# Mutating a minibinder against AmpE

The target was the beta-lactamase regulator AmpE from Enterobacterales.

Target sequence: MENRSDNVTESDDLPLRLLRQTLASWRFILLFIAPPMAWTLLTVAPGPARALIALWCGAAGFGCWRLWLDARYFALIDEQNNRRAGEALAEIWQREQLASLSLTQRQQGALRQLRRTMYATAALWLTWLAMLWLS

Starting binder sequence: SEIEEELDAIKEKAGKLFKKFIDNYEDKEALKEIFEEYVDFEEEGLKLFDKVMNLPLSEENFALAAVSHLGLAFIFFQIAFTYFKIAEKLQ

Predicted starting complex, target first:
Amino acid sequence: MENRSDNVTESDDLPLRLLRQTLASWRFILLFIAPPMAWTLLTVAPGPARALIALWCGAAGFGCWRLWLDARYFALIDEQNNRRAGEALAEIWQREQLASLSLTQRQQGALRQLRRTMYATAALWLTWLAMLWLS
Amino acid sequence: SEIEEELDAIKEKAGKLFKKFIDNYEDKEALKEIFEEYVDFEEEGLKLFDKVMNLPLSEENFALAAVSHLGLAFIFFQIAFTYFKIAEKLQ
């Protein structure tokens, strides 16, 4: 019978690594919103179209900030300290709901935030492309 | 230029990797391998991005930097999108 002393690391690494790489994508989203933002600031007069672009940039930027925070939180949180971490987060954000979340629920919330951020980014690009088409 | 050639190579690899992702989306074991390929590909993209950011500021380099930034922005967004979809599927 073969000795199985250290194979656990391989199967445990992938889900955590995937989550970390996925959340670290906030950097790539910031790079992707830069072209519509720069074009609008340099070429479009103040008005409703520019305001809409600014709104989507703000929504996407806020999402990126939340993803950065979540990435740092998941570097510290594990199954053993999840309750204490949740109580600290609830106090910091003044939301008692955060204290009772399972680790899986926190991970799902982070992925939902990423989905919302990608939607805001898509809206930004669609708005920008519509402006280019109608001009 | 050398940067334009590297960018074209990265765009071609991005297309091949994305096709591999789409063709294998229902195969969870293949997605694990594709994730690792994307991690390596991310490193390639970051190396080229660093080269673009270190270009000397000049009129002739401005257009190269702008085009390369735009191309890499699309590449990095594809990487982010694919990581997200793999994370959803394997969750």
């Amino acid at each position: 019978m073969e000795n199985r002393s250290d194979n656990v690391t391989e199967s445990d690494d992938l889900p955590l690594r995937l989550l970390r790489q996925t959340l670290a994508s906030w950097r790539f989203i910031l790079l992707f919103i830069a072209p519509p933002m720069a074009w609008t600031l340099l070429t479009v007069a103040p008005g409703p179209a520019r305001a809409l672009i600014a709104l989507w940039c703000g929504a996407a930027g806020f999402g990126c900030w939340r993803l950065w925070l979540d990435a740092r939180y998941f570097a510290l949180i594990d199954e053993q300290n999840n309750r204490r971490a949740g109580e600290a987060l609830a106090e910091i954000w003044q939301r008692e709901q955060l204290a009772s979340l399972s680790l899986t629920q926190r991970q799902q919330g982070a992925l939902r935030q990423l989905r919302r951020t990608m939607y805001a980014t898509a809206a930004l690009w669609l708005t920008w492309l519509a402006m280019l088409w109608l001009s | 230029s050398e940067i334009e050639e590297e960018l074209d190579a990265i765009k071609e690899k991005a297309g091949k990797l994305f096709k591999k992702f789409i063709d294998n989306y229902e195969d969870k074991e293949a997605l694990k391998e594709i994730f690792e390929e994307y991690v390596d590909f991310e490193e390639e993209g970051l190396k080229l991005f660093d080269k673009v950011m270190n270009l000397p500021l000049s009129e002739e380099n401005f257009a190269l930097a702008a085009v390369s930034h735009l191309g890499l922005a699309f590449i990095f967004f594809q990487i982010a999108f694919t990581y997200f979809k793999i994370a959803e599927k394997l969750q």

All structures and binding effects here are computed predictions, presumably reasonable but not measured.

## Step 1: E42R/F49Y

For the E42R/F49Y variant, predicted affinity declined sharply. Binder E42 had formed a salt bridge with target R27 and rested on F28, while binder F49 lay against target L31. The variant could not be placed reliably and was dropped. An arginine facing R27 may have been repelled, though the tyrosine could also have contributed.

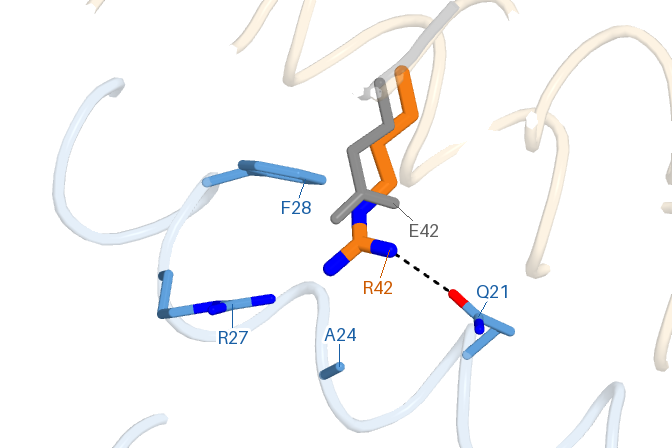
E42R near target Q21, R27 and F28, with the old side chain gray, the new one orange and target residues blue. Only one of the repeated predictions is pictured each time, with dashes for its possible hydrogen bonds; the text follows the consensus of the predictions, so the two can differ.

## Step 2: H69Y/Y83N

The modelled interface after H69Y/Y83N was plausibly more stable, making this the best design so far. Binder H69 had only grazed the target, whereas Y69 packed against target L31 and P35 and hydrogen-bonded to the L31 backbone. Binder N83 kept the backbone hydrogen bond to target T22 but gave up Q21, and binder A80 left target F28. The longer reach of Y69 may explain the gain, but neither mutation was tried alone.

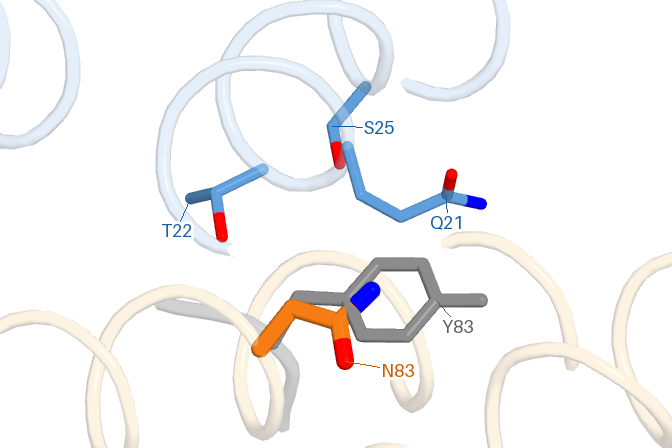
Y83N beside target Q21, T22 and S25.

## Step 3: L90R

With L90R applied, binding was predicted to go down steeply. Binder L90 had sat against target L18, and the variant had no convincing bound arrangement. A charged side chain probably suited this hydrophobic spot poorly, and the leucine stayed.

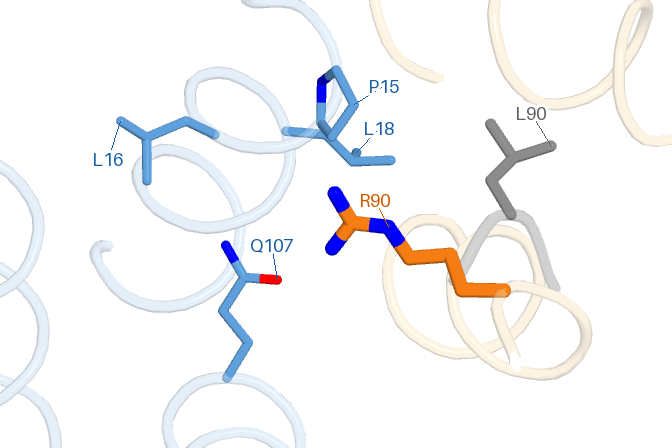
L90R laid onto the earlier design's pose, near target P15, L16, L18 and Q107.

## Step 4: E36Q/V39A

The computed consequence of E36Q/V39A was much worse binding. Binder Q36 lost the glutamate's salt bridge to target R17, and binder A39 scarcely reached target Q21, where valine had packed. Binder F35, I86 and A87 also lost target R17, L18 and L111, respectively. Lost charge, lost bulk or both may have loosened the fit, and neither mutation was kept.

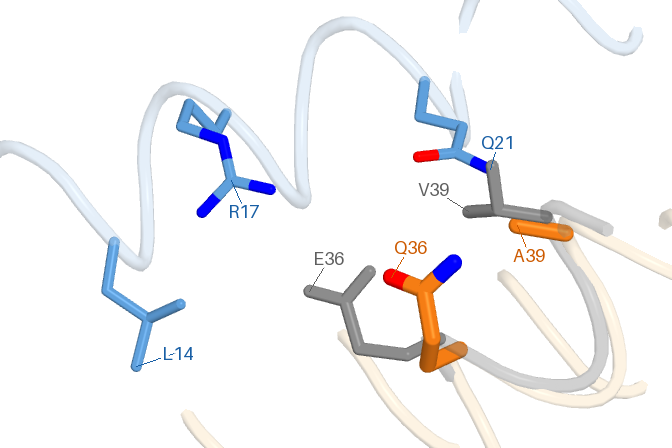
E36Q/V39A with target L14, R17 and Q21.

## Step 5: V39F/L70E

For V39F/L70E, expected affinity fell far below that of the best design so far. Binder F39 still met target Q21. Binder L70 had brushed target P35 and W125, but E70 found no lasting partner. Binder F35 again lost target R17, and binder A87 lost target L111. A carboxylate near nonpolar surface, or a ring too bulky for its site, could explain this discarded pair.

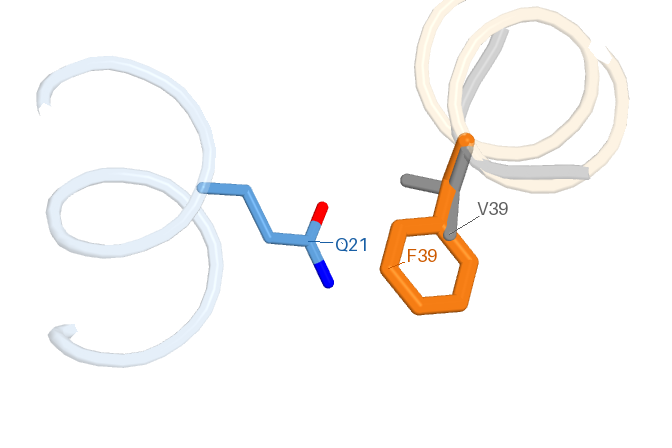
V39F beside target Q21, with the old binder laid onto the new pose.

## Step 6: V39D/A80F

After V39D/A80F, the predicted interface was far less stable. Binder V39 had packed against target Q21, and binder A80 had lightly touched target S25, F28 and M118. With no dependable placement for the variant, a buried aspartate and a crowded phenylalanine remained only guesses. Both mutations were dropped.

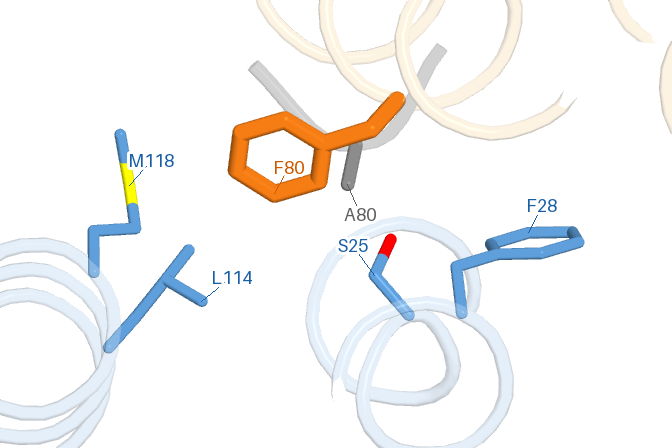
A80F among target S25, F28, L114 and M118.

## Step 7: E88K/L90Y

Applying E88K/L90Y made computed binding go down. Binder E88 had paired with target R115, and lysine put a like charge beside that arginine. Binder Y90 kept target L18 and added L14, so repulsion seemed the likelier cause. The pair was set aside.

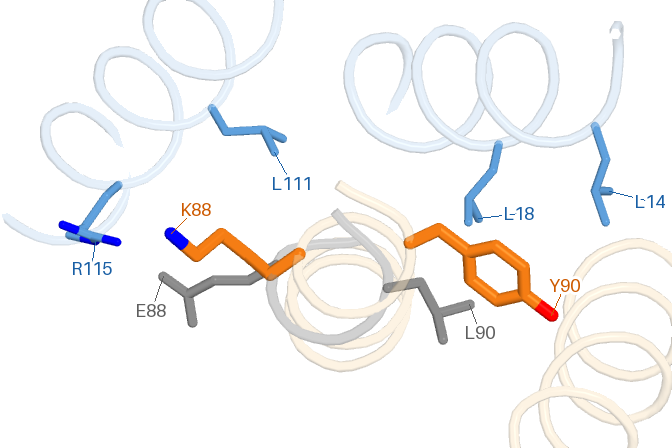
E88K/L90Y with target L14, L18, L111 and R115.

## Step 8: E88Q

E88Q, taken alone, also worsened predicted binding. The neutral glutamine hardly touched target R115, suggesting that losing the salt bridge was costly in this design even without repulsion. The binder kept E88.

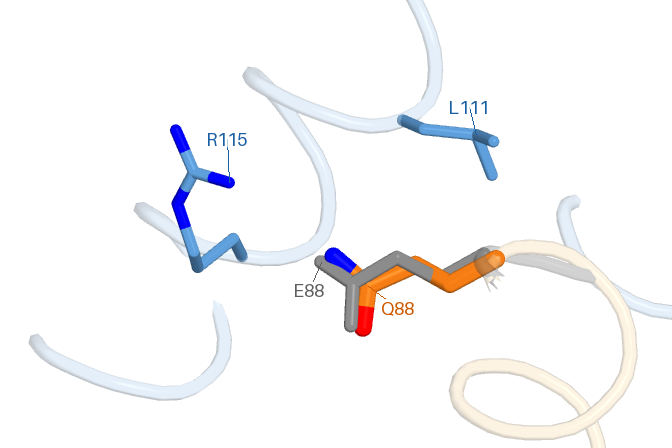
E88Q near target L111 and R115.

## Step 9: F84W

For the F84W variant, predicted affinity improved, and it became the best design so far. Binder W84 retained target L114, R115 and M118 but left L111. Binder I79 gained target F28, while binder A87 lost target L111 and binder E88 lost its bridge to target R115. The broader indole may have fitted this patch better, though the contacts alone did not explain the gain.

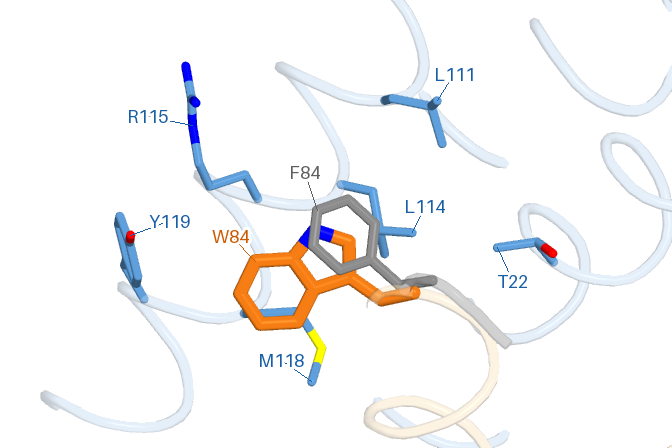
F84W with target L111, L114, R115 and M118 among its neighbours.

## Step 10: N83Y/Q91I

The computed interface after N83Y/Q91I was plausibly more stable, and both mutations were carried forward. Binder N83 had packed only against target T22, while the restored tyrosine added target Q21 and a backbone hydrogen bond to T22. At the binder's C terminus, Q91 had skimmed target L14, Q108 and L111, whereas isoleucine settled onto target P15, L18 and L19, a natural match for an aliphatic side chain.

Binder A80 regained target F28, while binder L46, F81 and A87 lost target F28, M118 and T22, respectively. Either mutation could have supplied the gain.

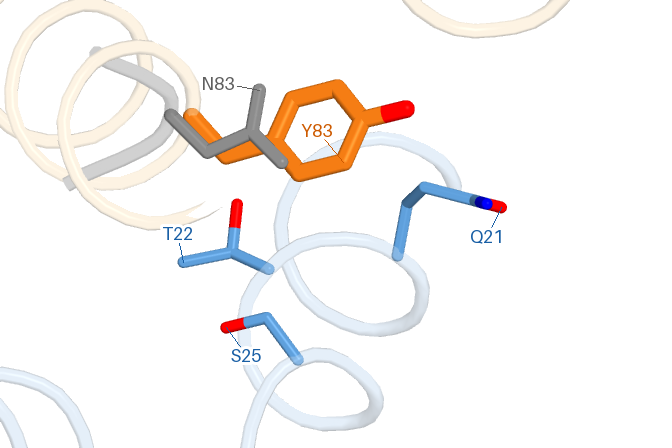
N83Y beside target Q21, T22 and S25.

## Step 11: F35Y/F76M

With F35Y/F76M applied, predicted binding stayed about flat. Binder Y35 kept target L14, R17, L18 and Q21 and added a hydrogen bond to the R17 backbone. Binder M76 held target F28 but lost L31. Elsewhere, binder F77 gained target I29, and binder Y83 lost its hydrogen bond to target T22. Gains and losses may have cancelled, and neither mutation was kept.

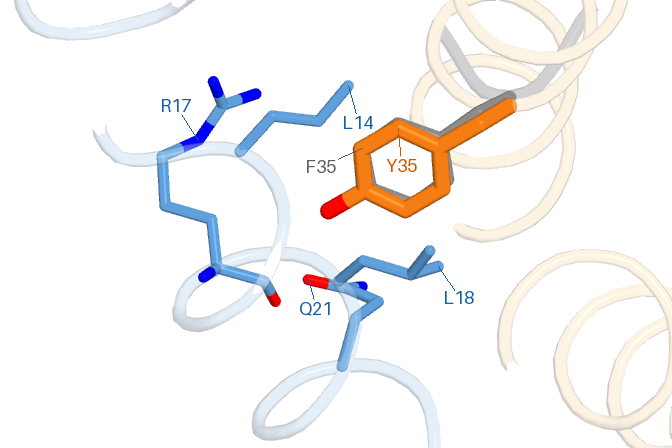
F35Y against target L14, R17, L18 and Q21.

## Step 12: I86W

I86W had little consequence for modelled binding and was not adopted. Tryptophan lay on target L18 as isoleucine had. Binder F77, Y83 and A87 picked up contacts while binder K32 and I91 shed some, so the extra bulk apparently just redistributed the packing.

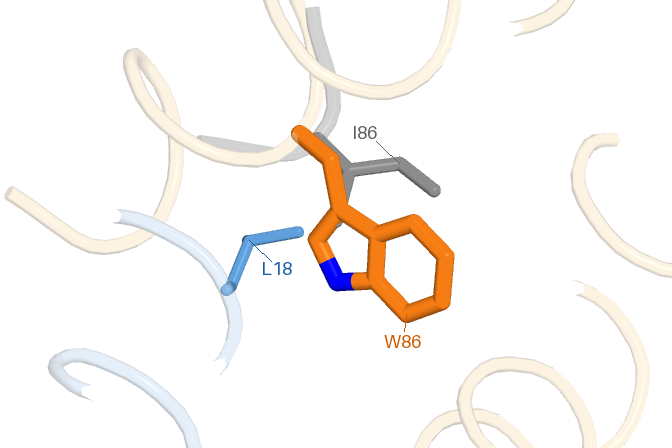
I86W beside target L18.

## Step 13: G15A/E26D

For G15A/E26D, expected affinity held roughly steady. Binder position 15, in the first helix, and position 26, in a loop, had no persistent target contact before or after, which probably explained the indifference. The best design so far stood.

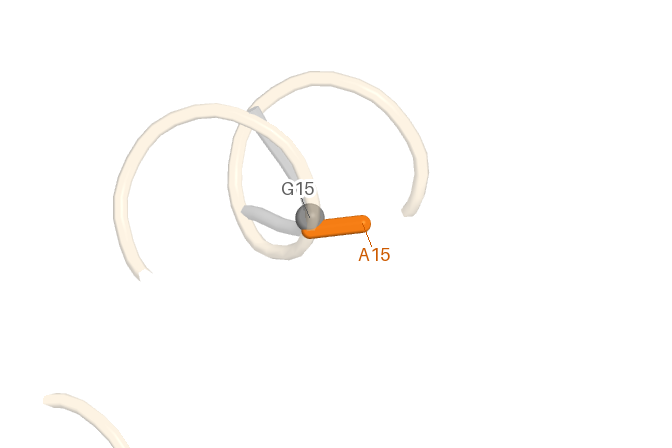
G15A, with no target residue close enough to draw.

## Step 14: I86M

The modelled interface after I86M was plausibly as stable as before. Methionine met target L18 just as isoleucine and tryptophan had, suggesting that this site accepted varied hydrophobic shapes. The binder retained I86.

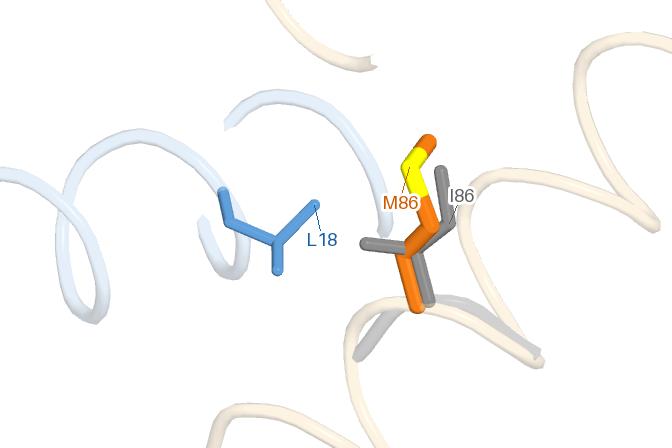
I86M beside target L18.

## Step 15: I79M

When I79M was applied, computed binding stayed essentially level. Methionine lost the isoleucine's contact with target F28, and binder A80 also left that ring, while binder F77 gained target I29. The I79 contact therefore looked dispensable, though the mutation was not kept.

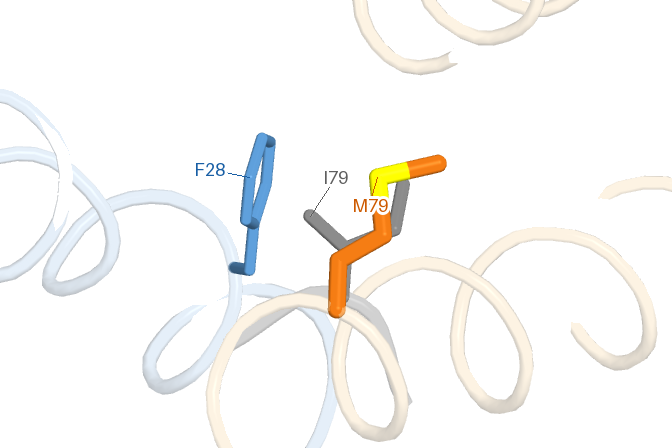
I79M near target F28.

## Step 16: E42L/F74W

As for E42L/F74W, predicted binding roughly held. Binder L42 stayed on target F28 but lost the glutamate's salt bridge to R27 and hydrogen bond to Q21. Binder W74 kept target F32 but lost W125, and binder I79 left target F28. Those polar bonds may have been worth little after the cost of shedding water, or the tryptophan may have compensated. Neither mutation went forward.

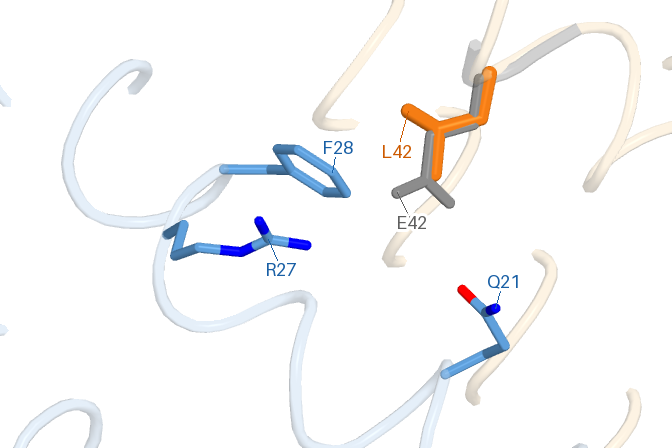
E42L with target Q21, R27 and F28.

## Step 17: I79M/W84F

For the I79M/W84F variant, computed affinity was about unchanged, and the binder kept I79 and W84. This time binder M79 held target F28, though binder A80 lost it. Binder F84 recovered target L111 alongside L114, R115 and M118, and binder F77, F81 and A87 gained packing. Tryptophan's earlier advantage thus seemed to depend on the surrounding sequence.

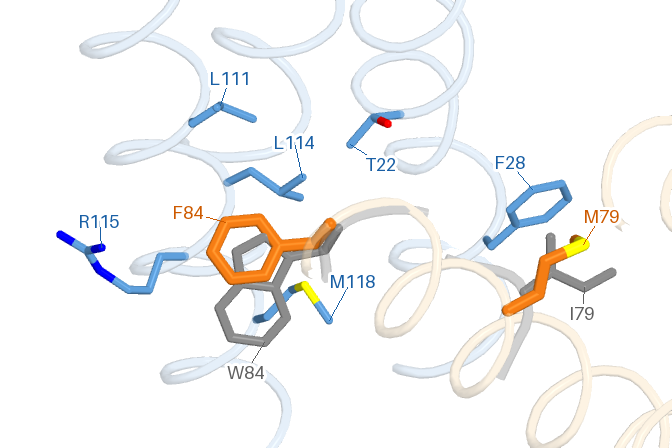
I79M/W84F with target T22, F28, L111, L114, R115 and M118.

## Step 18: E42L/I91W

After E42L/I91W, the predicted interface was far less stable, and the pair was dropped. Binder L42 again kept target F28 without the polar bonds. Binder W91 retained target P15 and L19 but traded L18 for Q107 and L111. Binder Y83 lost its hydrogen bond to target T22, and binder I79 left target F28. Since E42L had been tolerated alongside F74W, suspicion fell on the bulky terminal tryptophan, though it was never tried alone.

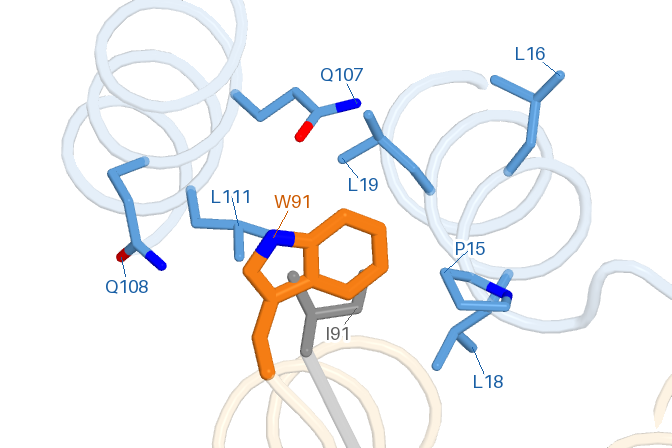
I91W near target P15, L18, L19, Q107 and L111.

## H69Y/F84W/Q91I in the complex

The best design overall came from step 10 and was predicted to bind far better than the start, with a confidently modelled interface. Its net mutations were H69Y/F84W/Q91I, since binder position 83 had returned to tyrosine.

Final binder sequence: SEIEEELDAIKEKAGKLFKKFIDNYEDKEALKEIFEEYVDFEEEGLKLFDKVMNLPLSEENFALAAVSYLGLAFIFFQIAFTYWKIAEKLI

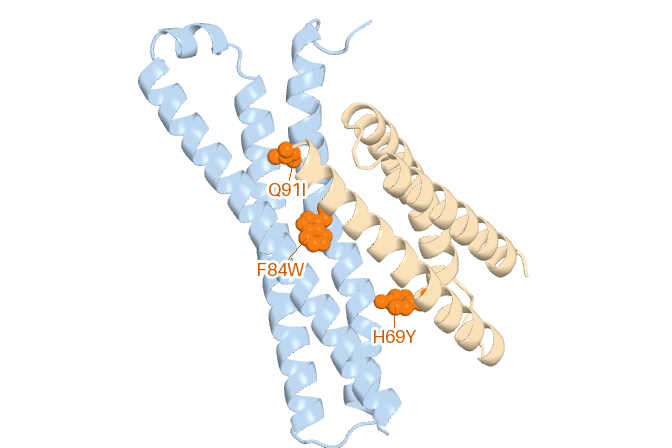
The whole final complex, with the target pale blue, the binder pale orange and side chains that differ from the start as orange spheres.

## What AmpE wants from a binder

The predictions favored a largely hydrophobic face on the binder's second and third helices. At one end, aromatic binder residues F49, Y69, F74, F76 and F77 covered the target patch around F28, L31, F32 and P35. Further along, binder Y83 met target Q21 and T22, and tryptophan or phenylalanine at binder position 84 covered target L114, R115 and M118. At the other end, nonpolar binder residues F35, I86, A87, L90 and I91 surrounded target L18, with position 86 tolerant of size.

They also favored acidic binder residues near target arginines: E36 by R17, E42 by R27 and E88 by R115. Only E88 was tested alone, and its bridge was absent from the final model, while leucine was tolerated at position 42 in one pairing.

The clearest things to avoid in the binder were arginine at 90 and loss of the acid at 88. Paired mutations argued more tentatively against positive charge facing the target's arginines, acid at 70, replacing V39, and large rings at 80 or 91.